# A nanobody against a Thermosipho tRNA synthetase RNA-binding protein

A tryptophan near the C-terminus was the most distinctive residue of this site on the tRNA synthetase RNA-binding protein from Thermosipho. The structures and outcomes described here were all computed by a prediction model rather than measured, and real binding may differ.

Target sequence: MRLDKFLKETRIIKRRTIAQQLAKNGKIIRNNIALKPASEIRSGDELELFLRSRFLKIRVLSEKEYEVIEEKKIWGG

Starting nanobody: QLQLVESGGGLVQAGGSMRLSCAASRNISNFLVGWHRQAPGKQRELVAKIFRKSTDYADSVKGRFTISRDNTKNTVYLQMNSLKVEDTAVYYCAAFDRKPVRDYWGQGTQVTVSS

Backbone model:
Amino acid sequence: MRLDKFLKETRIIKRRTIAQQLAKNGKIIRNNIALKPASEIRSGDELELFLRSRFLKIRVLSEKEYEVIEEKKIWGG
Amino acid sequence: QLQLVESGGGLVQAGGSMRLSCAASRNISNFLVGWHRQAPGKQRELVAKIFRKSTDYADSVKGRFTISRDNTKNTVYLQMNSLKVEDTAVYYCAAFDRKPVRDYWGQGTQVTVSS
């Protein structure tokens, strides 16, 4: 599944265009490599997300499910 | 362990420019790095942050301040132009590590903008 669709469908990011922008800005990381909006994600992937005001680390379970491994408030605007 | 040391602060007239430096004791190329400031009687606020090639700024400094870094020197900069009296504050450098998840903070450098 596309990364940007996954983030919208799981409601981690409300709008797909915002998810695309975050990925293009290098804010979504797998294995220390920044993902692109169209990057394919799979069950078992661990993603690190630099959201506006928090850092989130998740494990992908399915197209619509994930578990939170770690969450921390960070400096945001 | 990571140590951060800010430098470059001081007294400057309104309309002037100043460049702050944040020197890290080791490589911070994979850290989220930010400049924060705290004016007397106010809460500390984020001024600018940089992660890889992505930068973000507080609305009050957009167009006037620029965050940048030189990974060969383990240093992050804040270029401050068109300074205003309300920019007077102690400026802090901070770095957010992912492994483990934690913040590191410098001790701050005073910036005073006089009219």
């Amino acid at each position: 599944m596309r990364l940007d669709k996954f983030l919208k469908e799981t409601r981690i990011i409300k709008r797909r265009t915002i998810a695309q922008q975050l990925a293009k800005n290098g804010k979504i990381i797998r294995n220390n490599i920044a993902l692109k909006p169209a990057s394919e994600i799979r069950s078992g992937d661990e993603l690190e997300l630099f959201l506006r005001s928090r850092f989130l680390k998740i494990r992908v379970l399915s197209e619509k499910e994930y578990e939170v491994i770690e969450e921390k408030k960070i400096w945001g605007g | 362990q990571l140590q951060l040391v800010e430098s470059g602060g001081g007294l400057v007239q309104a309309g002037g420019s100043m460049r702050l430096s944040c020197a890290a004791s080791r490589n911070i190329s994979n850290f989220l790095v930010g400049w924060h400031r705290q004016a007397p009687g106010k809460q500390r606020e984020l001024v600018a942050k940089i992660f890889r090639k992505s930068t973000d700024y507080a609305d009050s400094v957009k167009g006037r301040f620029t965050i940048s870094r030189d990974n060969t020197k383990n240093t992050v900069y804040l270029q401050m132009n068109s300074l205003k009296v309300e920019d007077t504050a102690v400026y802090y450098c901070a770095a957010f590590d992912r492994k483990p998840v934690r913040d590191y903070w410098g001790q701050g450098t005073q910036v005073t903008v006089s009219s």

Numbering runs sequentially along each chain, without an antibody scheme. At the start, target Trp75 lay against binder Leu32, His36, Leu46, Ala94 and Phe96. CDR3 also covered the target strands bearing Glu48, Phe50 and Phe55, while CDR2 reached target Lys27, Ile29 and Asn32. A script chose the replacements, building each mutant on the running best.

## CDR2 and the neighbouring strands

Replacing binder Phe51 with Leu ranked far higher, and this mutant became the running best. The smaller side chain stayed against target Phe50 but left Ile29. Elsewhere, the binder's Ala95 backbone and Asp103 gained hydrogen bonds to target Trp75, while Lys49 traded its bond there for packing. Less bulk in CDR2 may have let the nanobody settle better around the tryptophan.

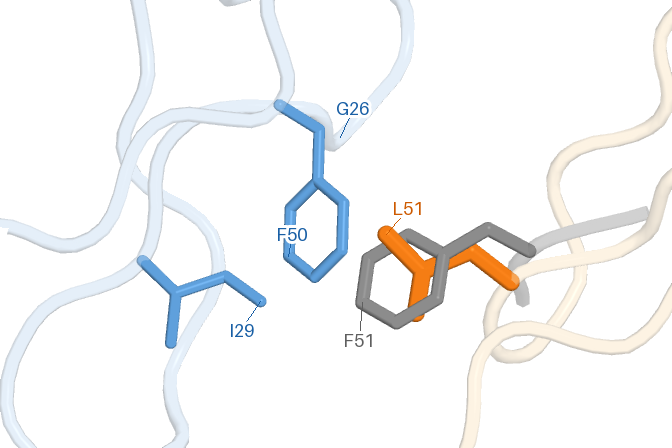
Binder Phe51 to Leu, with the old side chain gray, the new one orange and target Gly26, Ile29 and Phe50 blue. Dashes in these pictures mark polar contacts in a single prediction; the discussion ignores those that don't recur across predictions.

Binder Arg52 to Glu was predicted to be neutral and was not kept. A hydrogen bond to the backbone of target Asn32 disappeared with no stable contact in its place, suggesting that it contributed little.

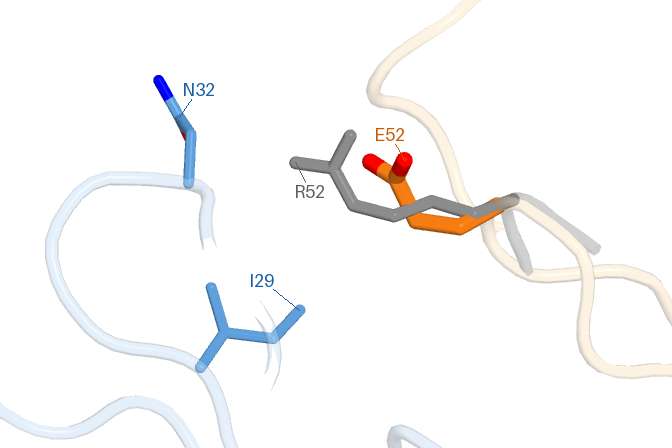
Binder Arg52 to Glu, beside target Ile29 and Asn32.

With binder Leu32 to Ile, Arg52 to Leu, Arg98 to Tyr and Val101 to Phe, the modelled interface deteriorated sharply. Positions 32 and 101 kept their partners, and Leu52 only grazed the target. Tyr98 still lay on the strands but lacked arginine's salt bridge to target Glu48 and hydrogen bond to Asn32, a plausible cost that this combination could not isolate.

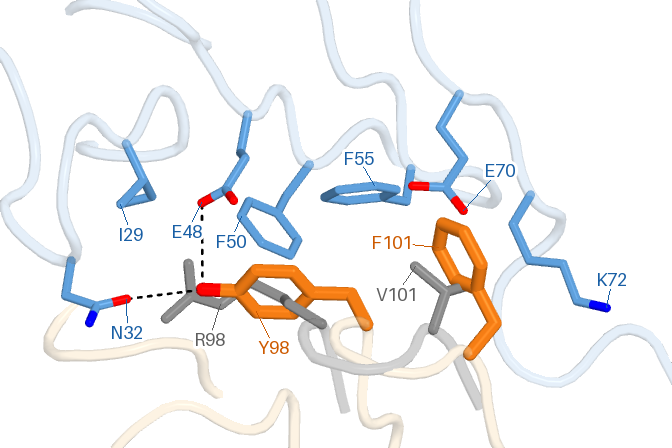
Binder Arg98 to Tyr and Val101 to Phe, with target Glu48, Phe50, Phe55, Glu70 and Lys72.

The mutant combining binder Leu32 to Arg, Leu51 to Asn, Ala94 to Val and Arg98 to Phe ranked far lower. It could not be placed reliably on the target, so its contacts were unknown. Both leucines had touched target Phe50, and polar substitutes may have suited that ring poorly.

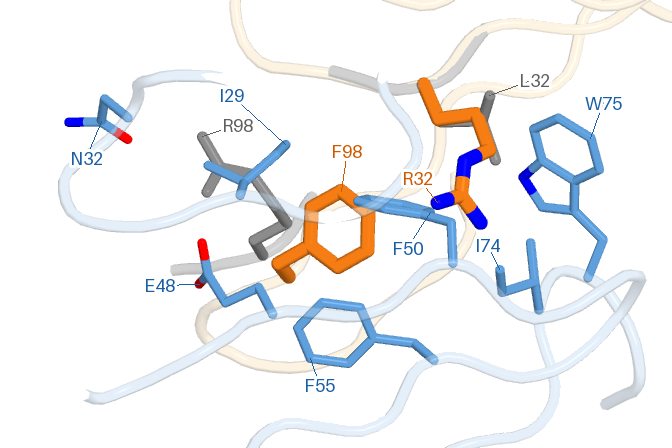
Binder Leu32 to Arg and Arg98 to Phe, laid onto the earlier pose near target Glu48, Phe50 and Trp75.

## Around target Trp75 and Phe55

Binder Asp103 to Ile, in CDR3, was predicted to be strongly deleterious. Aspartate had formed a salt bridge with target Lys72 and a hydrogen bond to the Trp75 backbone, whereas isoleucine merely rested against both residues. The backbone bond from binder Ala95 to Trp75 also went. Hydrophobic contact apparently could not stand in for the carboxylate.

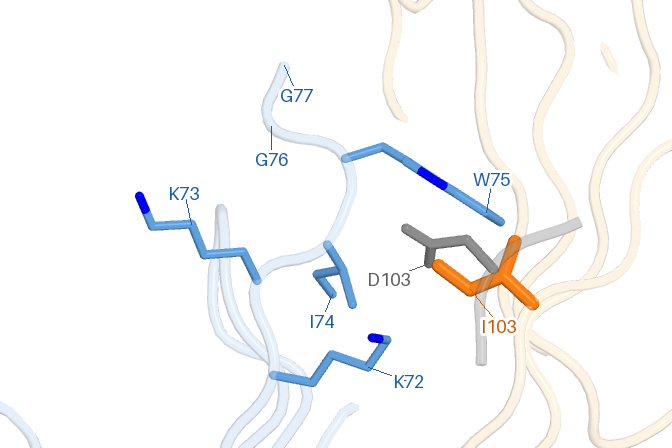
Binder Asp103 to Ile, alongside the target segment from Lys72 to Gly77.

Together, binder Val33 to Ala, Phe96 to Val, Arg98 to Lys and Val101 to Thr ranked much lower. No dependable pose emerged. Phe96 had spanned target Phe50, Phe55, Ile74 and Trp75, making the loss of its ring a reasonable but unproven explanation.

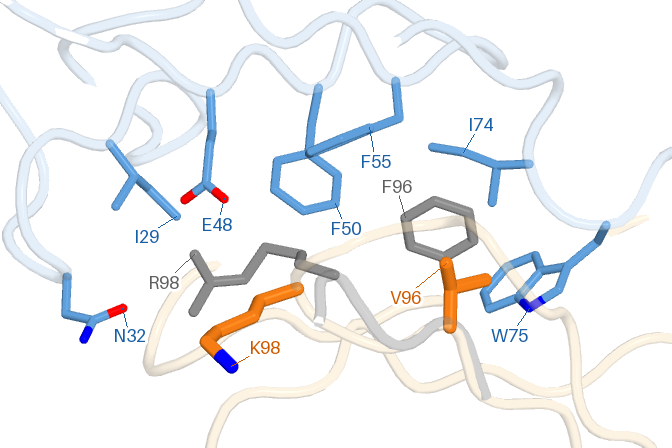
Binder Arg98 to Lys and Phe96 to Val, laid onto the earlier pose near target Glu48, Phe50, Phe55 and Trp75.

Binder Val33 to Leu, Lys49 to Ile, Ala94 to Thr and Ala95 to Met were jointly predicted to be very harmful. Their contacts with target Trp75 persisted, but position 49 lost its hydrogen bond to the backbone of target Arg52, and binder Asp56 lost its salt bridge with target Lys27. These polar losses in CDR2 may have mattered, as may the added bulk near the tryptophan.

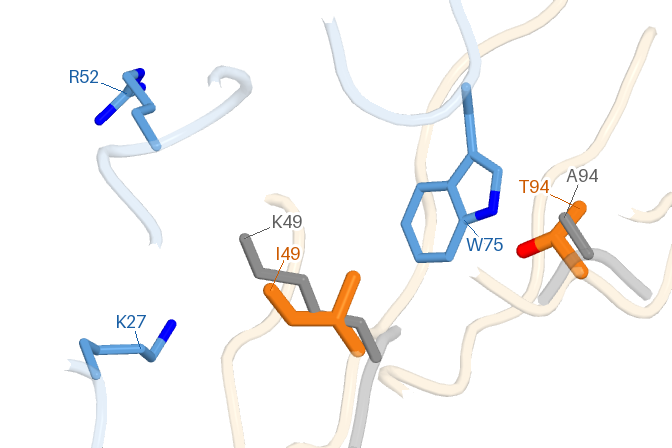
Binder Lys49 to Ile and Ala94 to Thr, with target Lys27, Arg52 and Trp75.

After binder Arg98 to Trp and Val101 to His, the modelled interface deteriorated greatly. Trp98 touched target Glu48 and Phe55 but gave up the salt bridge and the contacts with Asn32 and Phe50. His101 failed to hold valine's place against target Phe55, Glu70 and Lys72. The larger rings thus reached less of the target.

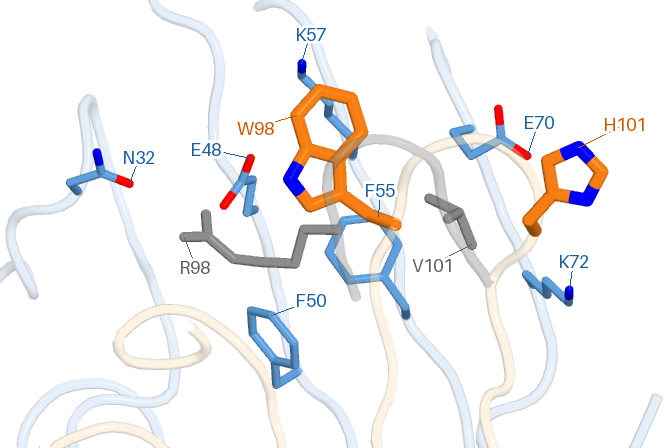
Binder Arg98 to Trp and Val101 to His, near target Glu48, Phe55, Glu70 and Lys72.

Pairing binder Arg52 to Lys with Phe96 to Ser ranked far lower. Lys52 still hydrogen-bonded to target Asn32, but Ser96 retained only Trp75, losing Phe50, Phe55 and Ile74. Since position 52 had tolerated a charge reversal, removing the ring from this hydrophobic cluster was the likelier cause.

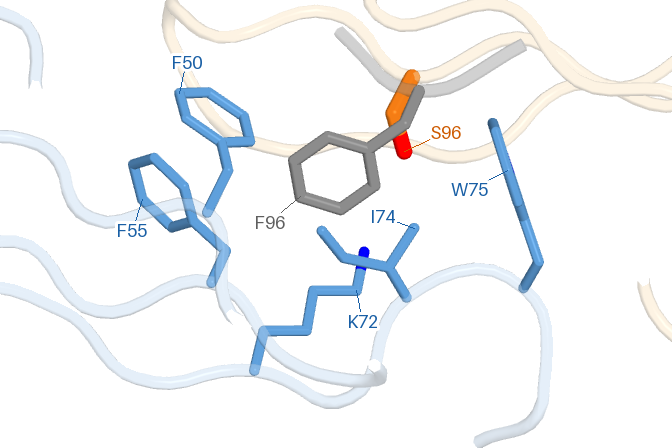
Binder Phe96 to Ser, among target Phe50, Phe55, Lys72, Ile74 and Trp75.

## Target Glu48, Asn32 and Ile29

Binder Arg52 to Trp, Ser54 to Asn, Ala95 to Val and Arg98 to His were predicted to be highly deleterious as a set. Positions 54 and 95 kept hydrogen bonds to target Asn25 and Trp75 respectively, but Asn54 lost the bond to Lys27 and Trp52 found no lasting partner. The shorter, largely uncharged His98 no longer engaged target Glu48 or Asn32, which probably contributed.

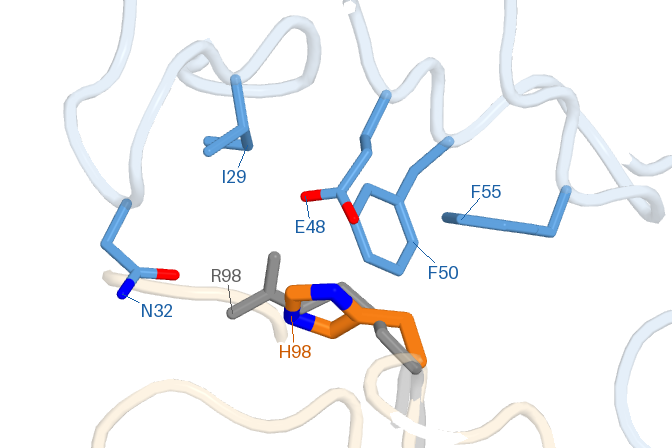
Binder Arg98 to His, with target Asn32, Glu48, Phe50 and Phe55.

A mutant carrying binder Arg52 to Leu, Ala94 to Val, Arg98 to Met and Arg102 to Glu ranked far lower. Methionine preserved arginine's packing without its polar bonds, again suggesting a role for charge. Leu52 met target Ile29 and Ile33, and Glu102 only brushed Lys72. Binder Lys49 and Ala95 also lost hydrogen bonds, so the cause remained uncertain.

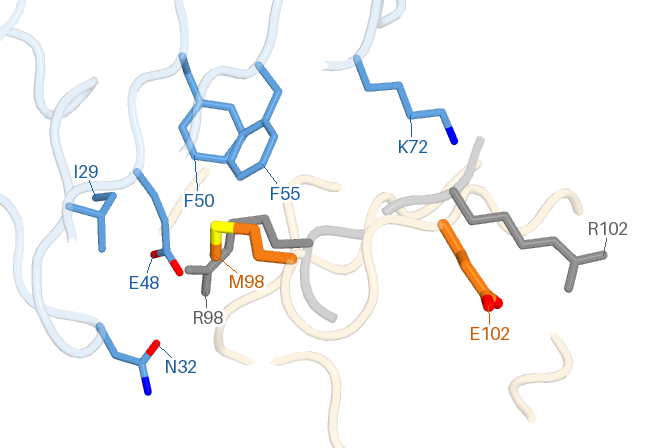
Binder Arg98 to Met and Arg102 to Glu, with target Glu48, Phe50, Phe55 and Lys72.

With binder Asn30 to Tyr and Arg52 to Leu, the modelled interface improved, and both entered the running best. Tyr30 in CDR1 reached target Asn32, while Leu52 and its neighbour Leu51 settled against target Ile29. This nonpolar packing may have outweighed the hydrogen bonds lost from binder positions 49 and 52.

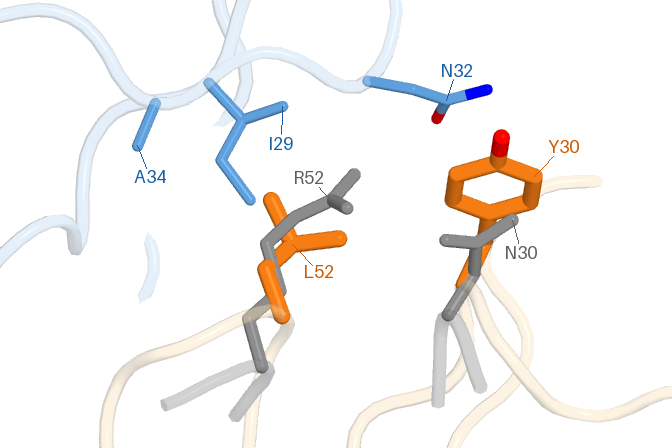
Binder Arg52 to Leu and Asn30 to Tyr, beside target Ile29, Asn32 and Ala34.

## CDR1 and CDR3 across the target strands

Binder Leu32 to Ser with Gly34 to Asp was predicted to be severely harmful. Ser32 kept target Phe50 but lost Ile74 and Trp75, and Asp34 scarcely met the tryptophan. Binder Leu46, Lys49 and Ala95 also lost contacts with Trp75. Removing a leucine and adding a nearby charge probably spoiled its nonpolar surroundings.

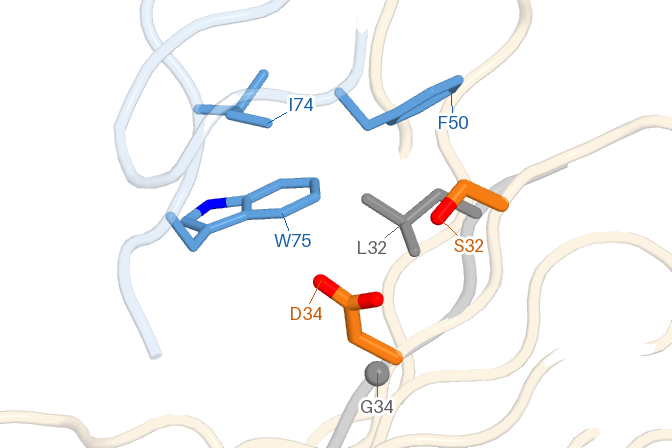
Binder Leu32 to Ser and Gly34 to Asp, near target Phe50, Ile74 and Trp75.

Combining binder Ala95 to Ser and Arg98 to Glu ranked much lower. The pose was too uncertain to interpret, although repulsion would be expected where a carboxylate replaced the positive partner of target Glu48.

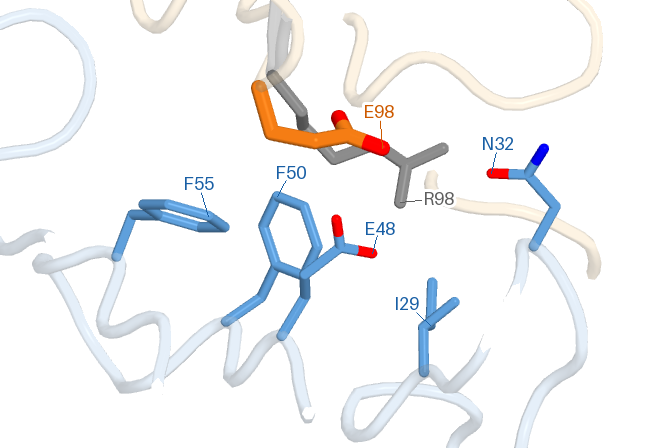
Binder Arg98 to Glu, with target Asn32, Glu48, Phe50 and Phe55.

Binder Ser29 to Ala, Thr55 to Ile, Arg98 to Lys and Pro100 to Arg were predicted to be beneficial together and were carried forward. Lysine preserved all of arginine's interactions, including the salt bridge to target Glu48, while the other new residues made no stable contact. Binder Lys49 regained its bond to the backbone of target Arg52, and target Lys72 gained packing from Phe96 and a salt bridge from Asp103. The contacts did not reveal which replacement helped.

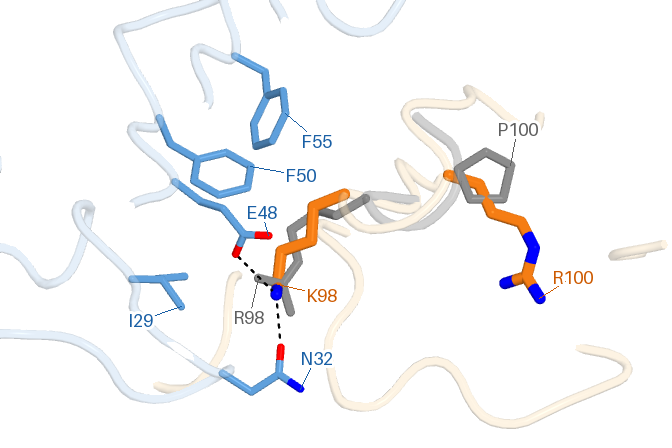
Binder Arg98 to Lys and Pro100 to Arg, with target Asn32, Glu48, Phe50 and Phe55.

Binder Val33 to Leu with Val101 to Ile ranked about level, leaving the running best unchanged. Position 33 still only skimmed target Trp75, and Ile101 covered target Phe55, Glu70 and Lys72 as valine had. Both sites seemed to accept a slightly larger aliphatic group.

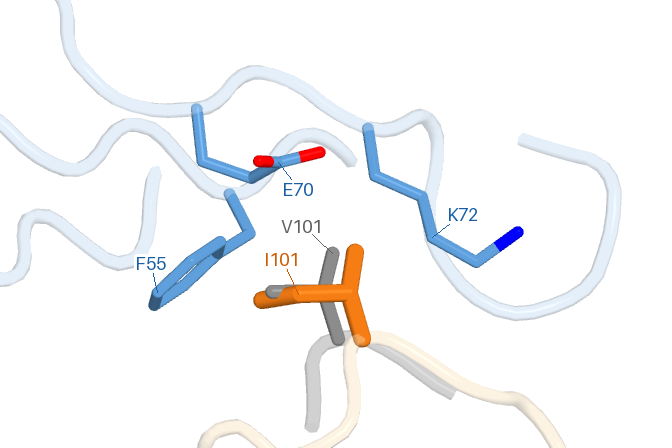
Binder Val101 to Ile, against target Phe55, Glu70 and Lys72.

Reverting binder Tyr30 to Asn was predicted to be harmless, but brought no gain and was not kept. Asparagine now also lay against target Asn32. This suggested that Leu52 had mattered more in the earlier pair, although the background had since changed.

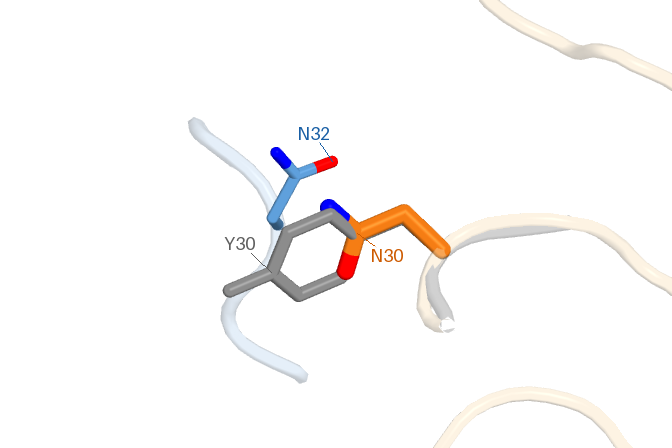
Binder Tyr30 to Asn, beside target Asn32.

## The whole interface

The overall best design carried Ser29 to Ala, Asn30 to Tyr, Phe51 to Leu, Arg52 to Leu, Thr55 to Ile, Arg98 to Lys and Pro100 to Arg. It ranked far higher than the start, and its interface was predicted with confidence.

Final nanobody: QLQLVESGGGLVQAGGSMRLSCAASRNIAYFLVGWHRQAPGKQRELVAKILLKSIDYADSVKGRFTISRDNTKNTVYLQMNSLKVEDTAVYYCAAFDKKRVRDYWGQGTQVTVSS

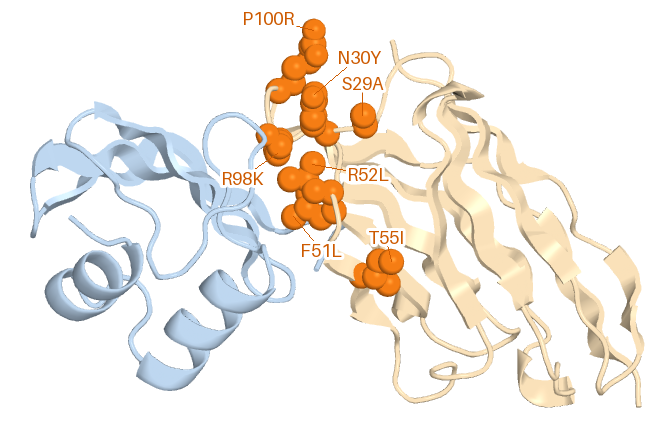
The final complex, with the target pale blue, the binder pale orange and side chains that differ from the start as orange spheres.

The predictions favored hydrophobic cover for target Phe50, Phe55, Ile74 and Trp75, supplied by an aromatic ring at binder position 96, leucine at 32 and valine or isoleucine at 101. In CDR2 they preferred leucine to phenylalanine at 51 and, less certainly, favored leucine at 52 against target Ile29.

Around that core, they favored aspartate at binder position 103 for target Lys72 and the Trp75 backbone, and a long positive side chain at 98 for target Glu48. Binder Lys49, Ser54 and Asp56 supplied further polar contacts, though none was tested alone. The changes to avoid, on these predictions, were replacing the carboxylate at 103 with a hydrophobe, removing the positive charge at 98, shrinking 96 and making 32 polar. Of these, only the change at 103 was isolated, and the rest were inferred from combined replacements.